Antibody variants against bacterial S-adenosylmethionine decarboxylase proenzyme

The surface this antibody Fv covers on bacterial S-adenosylmethionine decarboxylase proenzyme includes an acidic N-terminal loop, a glutamate-bearing helix, a short stretch of strand and neighbouring loops. All structures and binding effects here come from computation, not measurement.

Target: MRAFREWLSEDESGFPPSDGEEPSLGSHLLIELYGCEPRLLEQESSVGEAMREAAVKSEATVVATSFHEFQPYGVSGAVIIQESHYTIHTWPEHGYAAVDLFYCGGTVRVHRAVEVLQERFQPVRVKFLVVRRGLQSEVHR

Starting antibody: VH: QVQLVQSGAEVKKPGASVKVSCKASGYTFTTNNIHWVRQAPGQGLEWMGYISPSSGRTKYNEKFKGKATMTSDTSASTAYMELSSLRSDDTAVYYCARPTFTRLLLLIYWGQGTTVTVSS VL: DIVMTQSPSTLSASVGDRVTITCKASQSINDWLAWYQQKPGKAPKLLISDASTLQSGVPSRFSGSGSGTEFTLTISSLQPDDFATYFCQQIETRTTTFGQGTKLEIK

The two are predicted to dock like this:
């Protein structure tokens, strides 16, 4: 089991860290947003706008979005991008959101997506895990 | 290298206002919040609030609402904190500080501080 | 607001001493605590995050421990450069708060 990491560097330089030299089909950045302001996590319209902005600012191409607001609180949804997809599920009662940024290709600036998430949801602490998906050696076995 | 350079010391009379500046360099100014922290003579540190330069969004410690106003100028890469209706107990050193990339409240870079003295 | 209480307020010690500074939170903050060092006329410097994680460039004689409501900063063998004021900070809530400080003085 891999524990989530923190990025303790001064800025986004080198984020996300490279892990291994083998080519992969895509990268999956799993993000924990802790200590968010609860009201910023409550409405599908605002959460959806934040996720769409994260996709656009990371230079991904948005294809479609789908977001649902739960009772009494919480939002789950996805932004489909040509490069794969970004997803979120929020727990306003815990000030917490779980985010998946899955992308392929060399043009996605995923650190810019993280910047948008931080501005829009105002977490006090962010943790992440990088998973490389579709290792070329495994796909072509 | 990240640097936060603050404006020089100020001496003010009660009732006046003061605006402290914090010029950032060595990073993209809009990517991180700027916090303000006060330290009265011989006292500890008090968090005053922060501003997000990209949106202008602010969060104030309730103690300083109505006293402090935080703004920024992205074209000048500069954050400002204005104190109004100064009183002698506003005498303090005021710091600006920047957090780490993913930790909103973990203050890694600090300005040199600006001494504001309020006396008649 | 979460009140952070440091003890002692002032500590006198000699070079080579082992010193311990305590920080207590008014409610549980898990391990969401930072320690700062401040020398006269200078800005604070971040030493430790998450109660025990040393920042890059901080000497290994500094260590932090604790969780919940009680935390300690330890300097295993005090050096001349370590005479300063030390502050804890809780970062569990958005309205972050600092302890009142502990001044470490040469004896």
């Amino acid at each position: 089991m891999r524990a989530f990491r923190e990025w303790l560097s001064e800025d986004e330089s080198g984020f996300p860290p490279s892990d291994g030299e083998e080519p992969s089909l895509g990268s999956h950045l799993l993000i924990e947003l802790y200590g968010c302001e609860p009201r910023l996590l409550e409405q599908e319209s605002s959460v959806g706008e934040a996720m769409r902005e994260a996709a656009v600012k990371s230079e991904a191409t948005v294809v479609a979005t789908s977001f649902h607001e739960f009772q009494p609180y919480g939002v789950s949804g996805a932004v489909i991008i040509q490069e794969s997809h970004y997803t979120i599920h929020t727990w306003p009662e815990h000030g917490y959101a779980a985010v998946d940024l899955f992308y392929c290709g060399g043009t996605v600036r995923v650190h810019r997506a993280v910047e948008v998430l931080q501005e829009r949801f105002q977490p006090v602490r962010v943790k992440f895990l990088v998973v490389r998906r579709g290792l070329q050696s495994e796909v072509h076995r | 290298q990240v640097q936060l350079v603050q404006s020089g010391a100020e001496v003010k009379k009660p009732g006046a206002s003061v605006k402290v500046s914090c010029k950032a360099s060595g990073y993209t100014f809009t990517t991180n919040n700027i916090h303000w922290v006060r330290q009265a003579p011989g006292q500890g540190l008090e968090w005053m609030g922060y501003i997000s330069p990209s949106s202008g969004r602010t969060k104030y410690n309730e103690k300083f609402k109505g006293k402090a106003t935080m703004t920024s100028d992205t074209s000048a890469s500069t954050a400002y904190m204005e104190l109004s209706s100064l009183r002698s107990d506003d005498t303090a050193v005021y710091y600006c500080a920047r957090p780490t990339f993913t930790r909103l409240l973990l203050l890694i870079y600090w300005g040199q501080g600006t001494t504001v003295t309020v006396s008649s | 607001d979460i009140v952070m209480t440091q003890s002692p307020s002032t500590l006198s010690a000699s070079v080579g001493d082992r010193v311990t500074i305590t920080c207590k939170a008014s409610q549980s903050i898990n391990d969401w605590l930072a320690w700062y060092q401040q020398k006269p006329g200078k800005a604070p410097k971040l030493l430790i995050s998450d109660a025990s994680t040393l920042q890059s460039g901080v000497p290994s004689r500094f260590s932090g421990s604790g969780s919940g409501t009680e935390f300690t900063l330890t300097i295993s063998s005090l050096q001349p450069d370590d005479f300063a004021t030390y502050f804890c900070q809780q970062i569990e809530t958005r309205t972050t708060t600092f302890g009142q400080g502990t001044k470490l003085e040469i004896k």

Numbering is sequential along each chain. H: and L: mark the antibody's heavy and light chains, and unprefixed residues belong to the target.

1. Q: H:I108, in the third heavy-chain loop (CDR-H3), has no steady target contact. Is predicted binding tighter, looser or the same with H:I108->H? A: Far looser. No reliable bound arrangement emerges, and the isoleucine's contacts do not explain why.

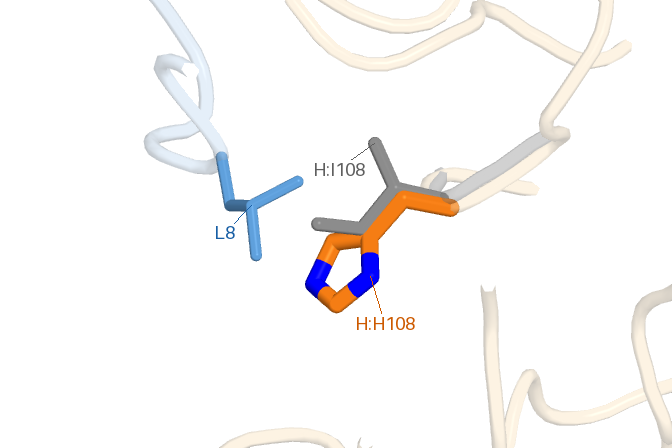
H:I108->H, with the old side chain gray, the new one orange and target L8 blue. Dashes in these pictures mark polar contacts in a single prediction; only those that persist from model to model count as bonds in the text.

2. Q: H:R103 in CDR-H3 forms a salt bridge with E6 and lies against the like-charged R125. If the starting design acquires H:R103->H, which way does modelled binding move? A: Sharply downward. The antibody cannot be placed with confidence. Histidine, shorter and mostly neutral, probably cannot maintain the pairing with E6.

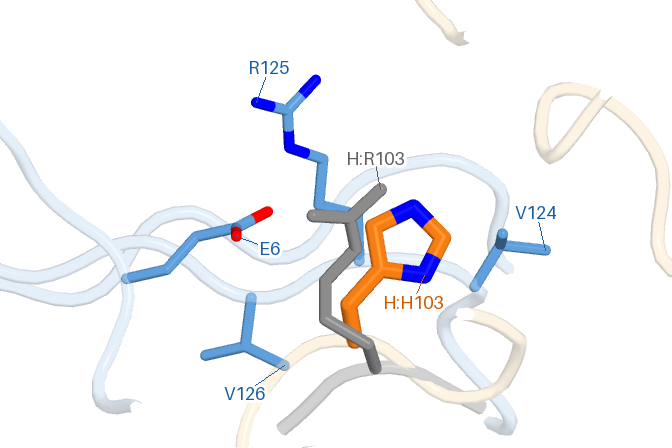
H:R103->H with E6, V124, R125 and V126.

3. Q: H:T102 in CDR-H3 hydrogen-bonds to the backbones of W7 and V126 and rests against V126. Should we expect H:T102->W to raise, lower or preserve binding? A: To lower it greatly. No dependable complex is predicted, suggesting that a bulky indole does not fit where the two backbones approach so closely.

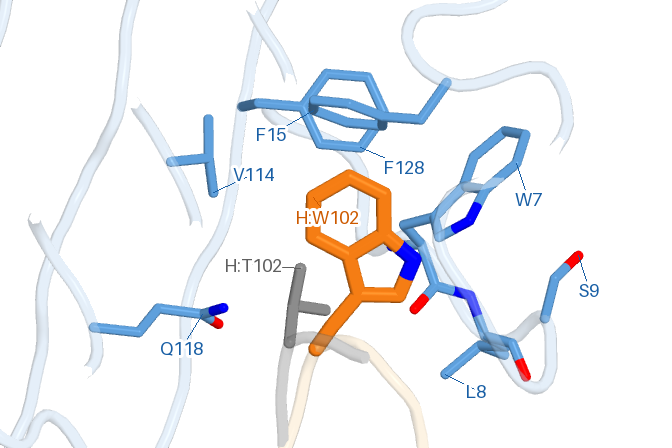
H:T102->W among W7, L8, F15, V114 and Q118.

4. Q: H:R103->V replaces the arginine that meets E6 and R125. What is the verdict on predicted binding? A: Much looser. The binding geometry is uncertain, but valine has neither the reach nor the charge that E6 seems to favor.

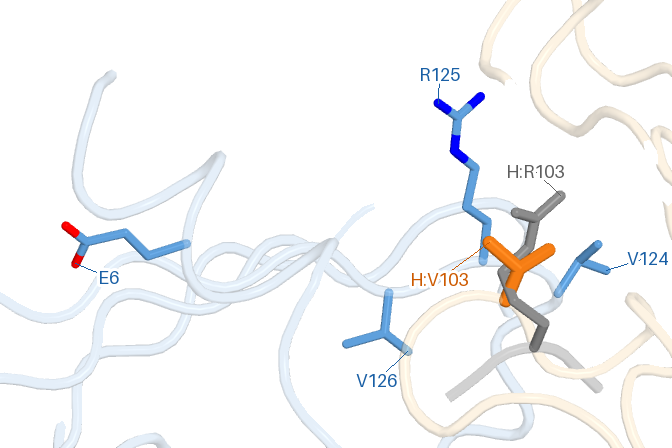
H:R103->V beside E6, V124, R125 and V126.

5. Q: L:W32 in CDR-L1 lies against Y34, V124 and R125. Suppose we make L:W32->G: where does computed binding go? A: Upward, and this becomes the best design so far. Glycine makes no steady contact, and H:R103 loses its packing against E6. These losses do not explain the gain, though removing the ring may let nearby loops settle.

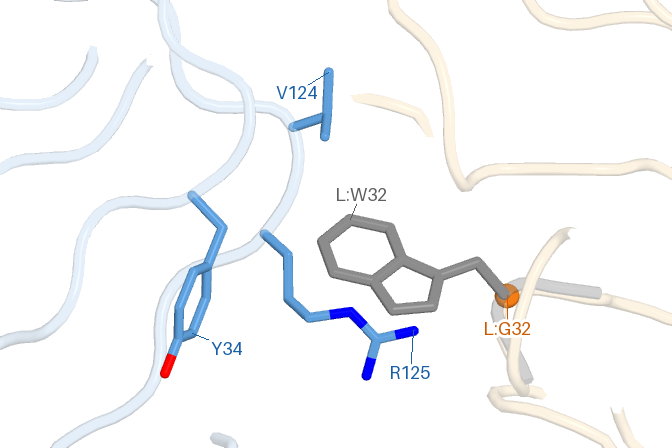
L:W32->G with Y34, V124 and R125.

6. Q: H:S54 in CDR-H2 grazes E119, while H:I108 now rests on E10. Does H:S54->R/H:I108->A raise, lower or preserve predicted binding? A: It raises it greatly, and both swaps carry forward. H:R54 forms a salt bridge with E119 and lies against R120 despite their like charges, while H:A108 still meets E10. H:N33 replaces H:Y50 in hydrogen-bonding to Q122, and H:T31 and H:S55 lose helix contacts. The new charge pair plausibly helps, but neither swap can be credited alone.

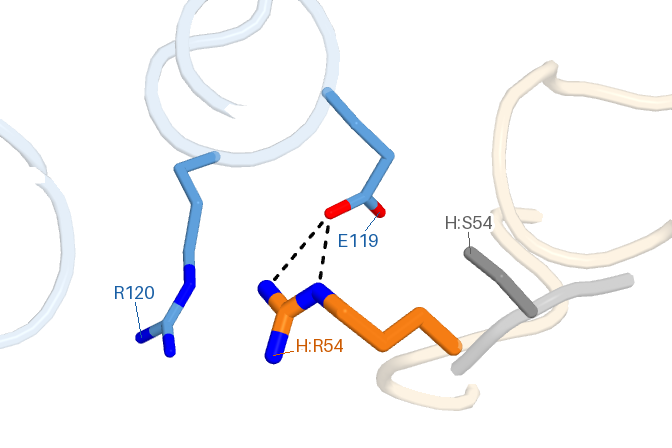
H:S54->R beside E119 and R120.

7. Q: H:L106 in CDR-H3 only brushes L8. Is modelled binding tighter, looser or the same with H:L106->Y? A: Looser. Tyrosine engages L8 no better. H:T100 and H:F101 gain contacts with the acidic loop while H:L104 leaves V124, a trade that offers no clear explanation.

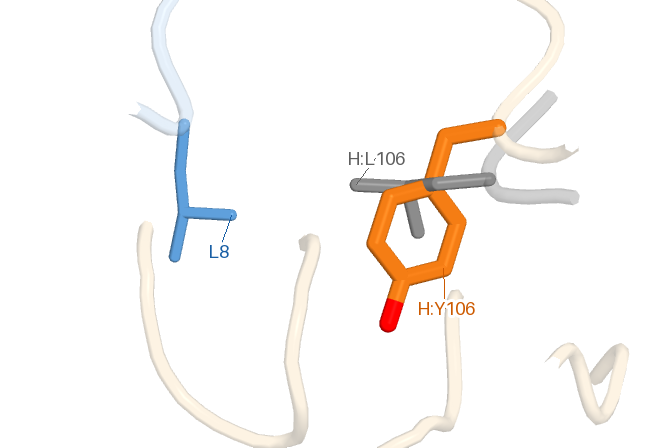
H:L106->Y near L8.

8. Q: H:Y50 in CDR-H2 now makes only glancing contact with E37 and Q122. Which way would H:Y50->R move predicted binding? A: Steeply downward. Arginine lies against Q122 and hydrogen-bonds to it, and other contacts appear elsewhere. However, H:R103 loses its contact with L8 and its bond to the V124 backbone, and H:A108 leaves E10. Disturbing CDR-H3 may outweigh the gains.

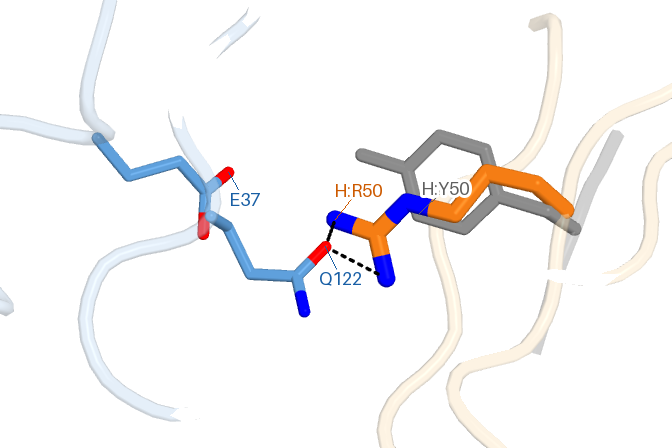
H:Y50->R with E37 and Q122.

9. Q: H:N32 in CDR-H1 scarcely reaches Q118. Does H:N32->Y raise, lower or preserve computed binding? A: It raises it, giving a new best design so far. Tyrosine rests against E115 and hydrogen-bonds to it, amid several contact shifts elsewhere. Its longer side chain probably spans a gap to the helix that asparagine cannot.

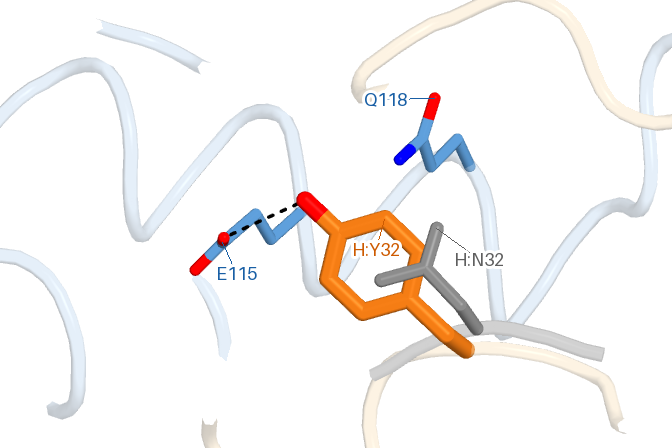
H:N32->Y beside E115 and Q118.

10. Q: H:R103 now pairs with E6, bonds to the V124 backbone and lies along R125. What is the predicted verdict on H:R103->E? A: Looser binding. Those contacts vanish, and glutamate places a negative charge near E6, which probably repels it.

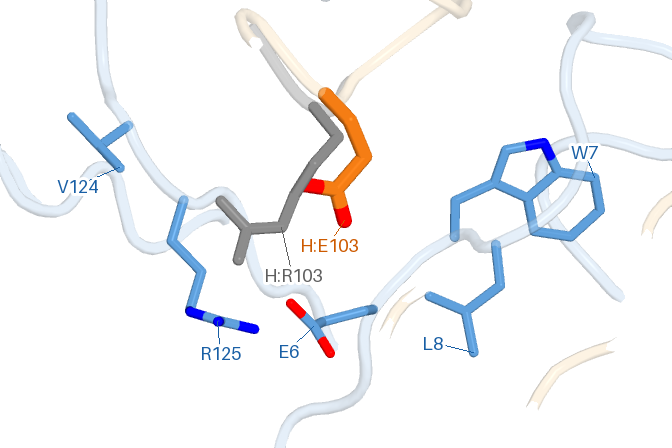
H:R103->E among E6, W7, L8, V124 and R125.

11. Q: L:R94 in CDR-L3 pairs with E37, bonds to the G35 and Q122 backbones and touches V124, while H:R103 meets E6, V124 and R125. Where would H:R103->L/L:R94->S send modelled binding? A: Far downward. No trustworthy placement is found. Removing both arginines' salt bridges is a likely cause, although their shares cannot be separated.

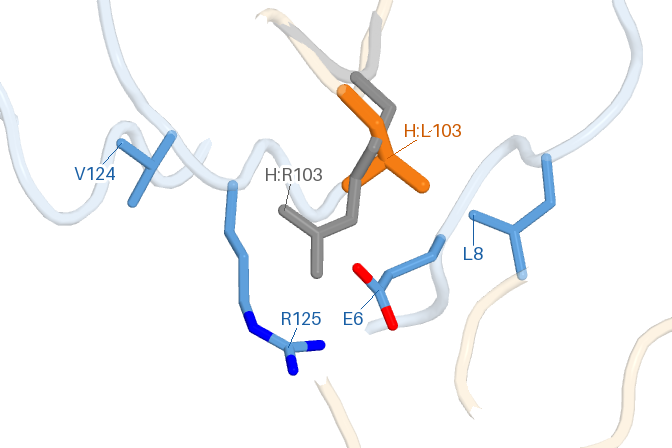
H:R103->L with E6, L8, V124 and R125.

12. Q: L:D31 in CDR-L1 forms a salt bridge with R125 but sits near the like-charged E6. Does L:D31->F raise, lower or preserve predicted binding? A: It roughly preserves it, and the swap is not kept. Phenylalanine finds no steady partner, and L:D50 and L:E92 also lose their bridges to R125. Relief of the repulsion from E6 may compensate.

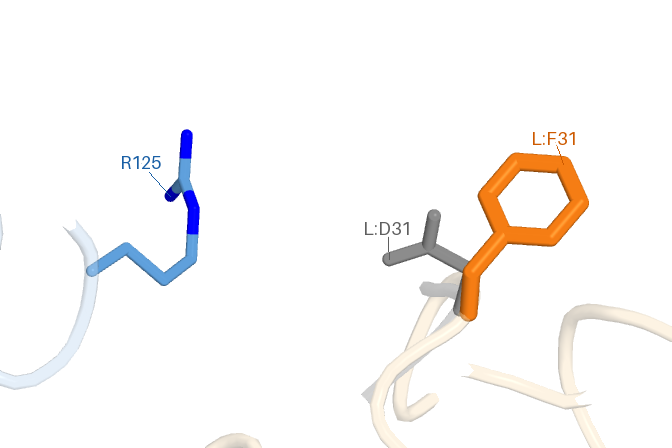
L:D31->F near R125.

13. Q: H:A108 rests against E10. Is computed binding tighter, looser or the same with H:A108->S? A: About the same, so alanine stays. Serine keeps that contact, and its hydroxyl apparently adds little.

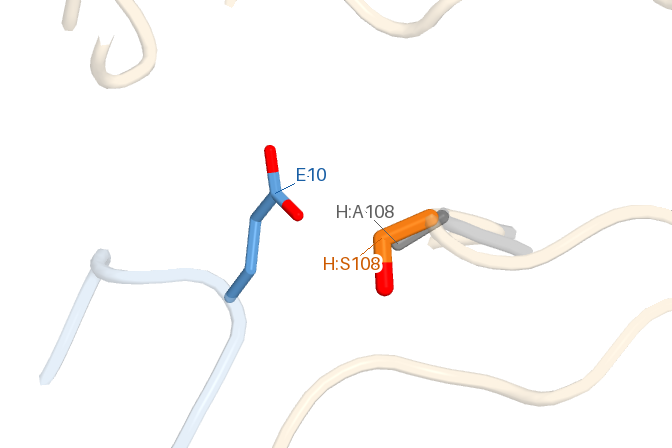
H:A108->S beside E10.

14. Q: H:F101 in CDR-H3 nestles among W7, D11, E12, F15, H111, V114 and E115, with backbone bonds to E10 and Q118. L:D50 in CDR-L2, near E6, touches L8 and pairs with R125. Which way would H:F101->N/L:D50->Y move predicted binding? A: Sharply downward. The complex cannot be modelled reliably. Losing the aromatic ring between loop and helix is a plausible cause, but the light-chain swap may also contribute.

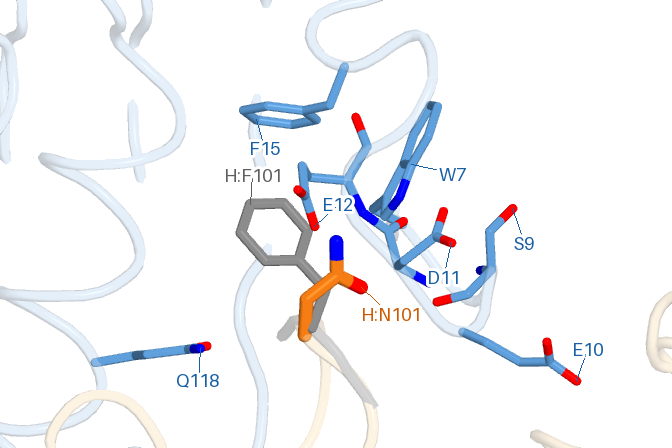
H:F101->N among W7, E10, D11, E12, F15 and Q118.

15. Q: H:T100 in CDR-H3 leans on E10. Does H:T100->I raise, lower or preserve modelled binding? A: It more or less preserves it, and threonine stays. Isoleucine reaches L8 as well as E10, and H:R103 also meets L8, but this extra packing seems to bring no net benefit.

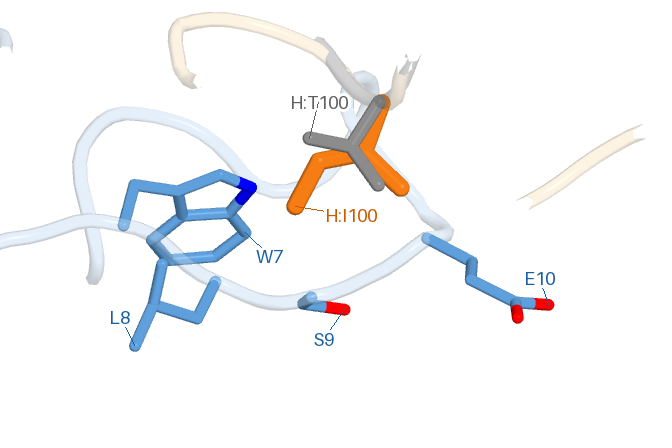
H:T100->I with W7, L8, S9 and E10.

16. Q: H:T31 in CDR-H1 skims E115 and E119, and H:Y109 in CDR-H3 skims E10 and D11. What is the verdict on H:T31->S/H:Y109->A? A: Predicted binding is about the same, and neither swap is kept. Serine brushes E115, Q118 and E119, and alanine brushes E10. Such faint contacts probably leave little to lose.

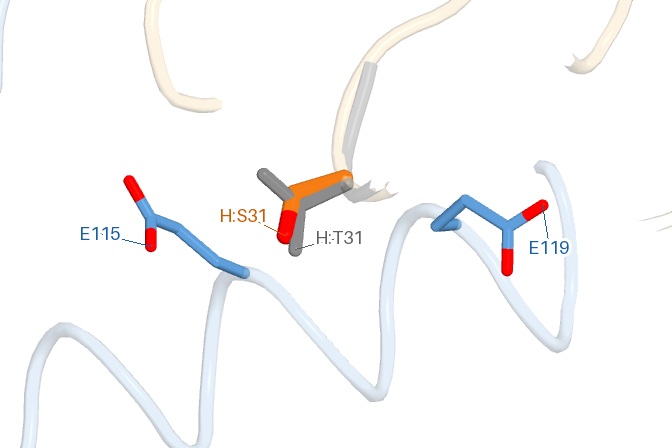
H:T31->S near E115 and E119.

17. Q: H:A108 sits against E10. If the best design so far acquires H:A108->K, where does computed binding go? A: Essentially nowhere, so alanine remains. Lysine touches E10 without forming a salt bridge, and L:R94 loses its packing against Q122. Opposite charges nearby are apparently not enough.

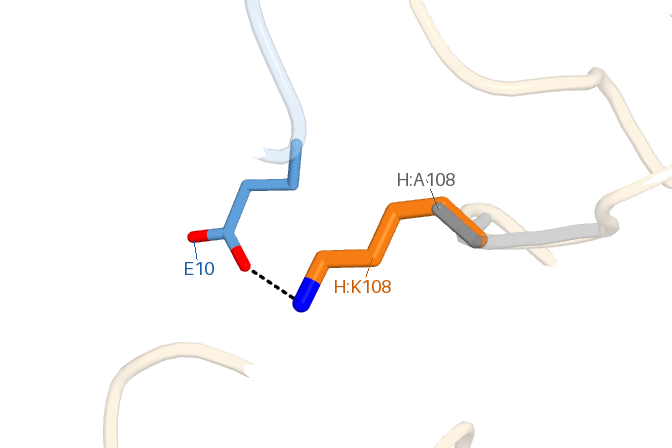
H:A108->K beside E10.

The best design overall is variant 9, which carries H:N32->Y/H:S54->R/H:I108->A/L:W32->G. It is predicted to bind far better than the start, with a confidently modelled interface.

Its sequence: VH: QVQLVQSGAEVKKPGASVKVSCKASGYTFTTYNIHWVRQAPGQGLEWMGYISPRSGRTKYNEKFKGKATMTSDTSASTAYMELSSLRSDDTAVYYCARPTFTRLLLLAYWGQGTTVTVSS VL: DIVMTQSPSTLSASVGDRVTITCKASQSINDGLAWYQQKPGKAPKLLISDASTLQSGVPSRFSGSGSGTEFTLTISSLQPDDFATYFCQQIETRTTTFGQGTKLEIK

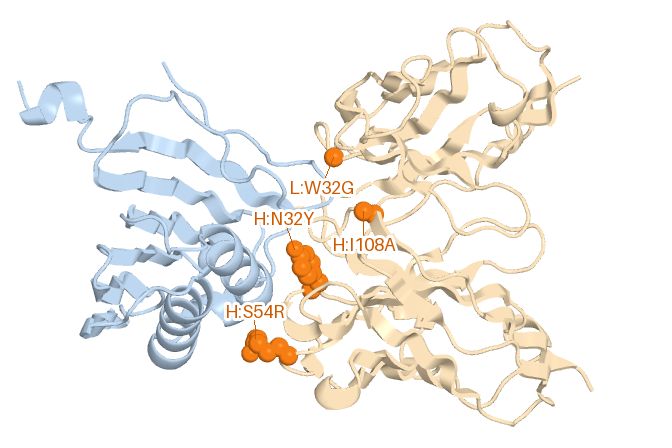
The final complex, with the target pale blue, the antibody pale orange and the changed side chains as orange spheres.

What does this target want from a binder? The predictions favor a CDR-H3 with an aromatic H:F101 between the acidic loop and the helix, a compact, polar H:T102 at the W7 backbone, and a long, positive H:R103 reaching E6. Around that core, they favor tyrosine at H:32 against E115 and glycine over tryptophan at L:32. Arginines at H:54 and L:94 pair with E119 and E37, although the evidence for them, as for H:F101, comes from contacts and combined swaps.

Alanine, serine and lysine fare alike at H:108, and the swaps at H:31, H:100, H:109 and L:31 leave predicted binding about level. The predictions argue against replacing H:R103, and against tryptophan at H:102, arginine at H:50, tyrosine at H:106 and, at least in the starting design, histidine at H:108.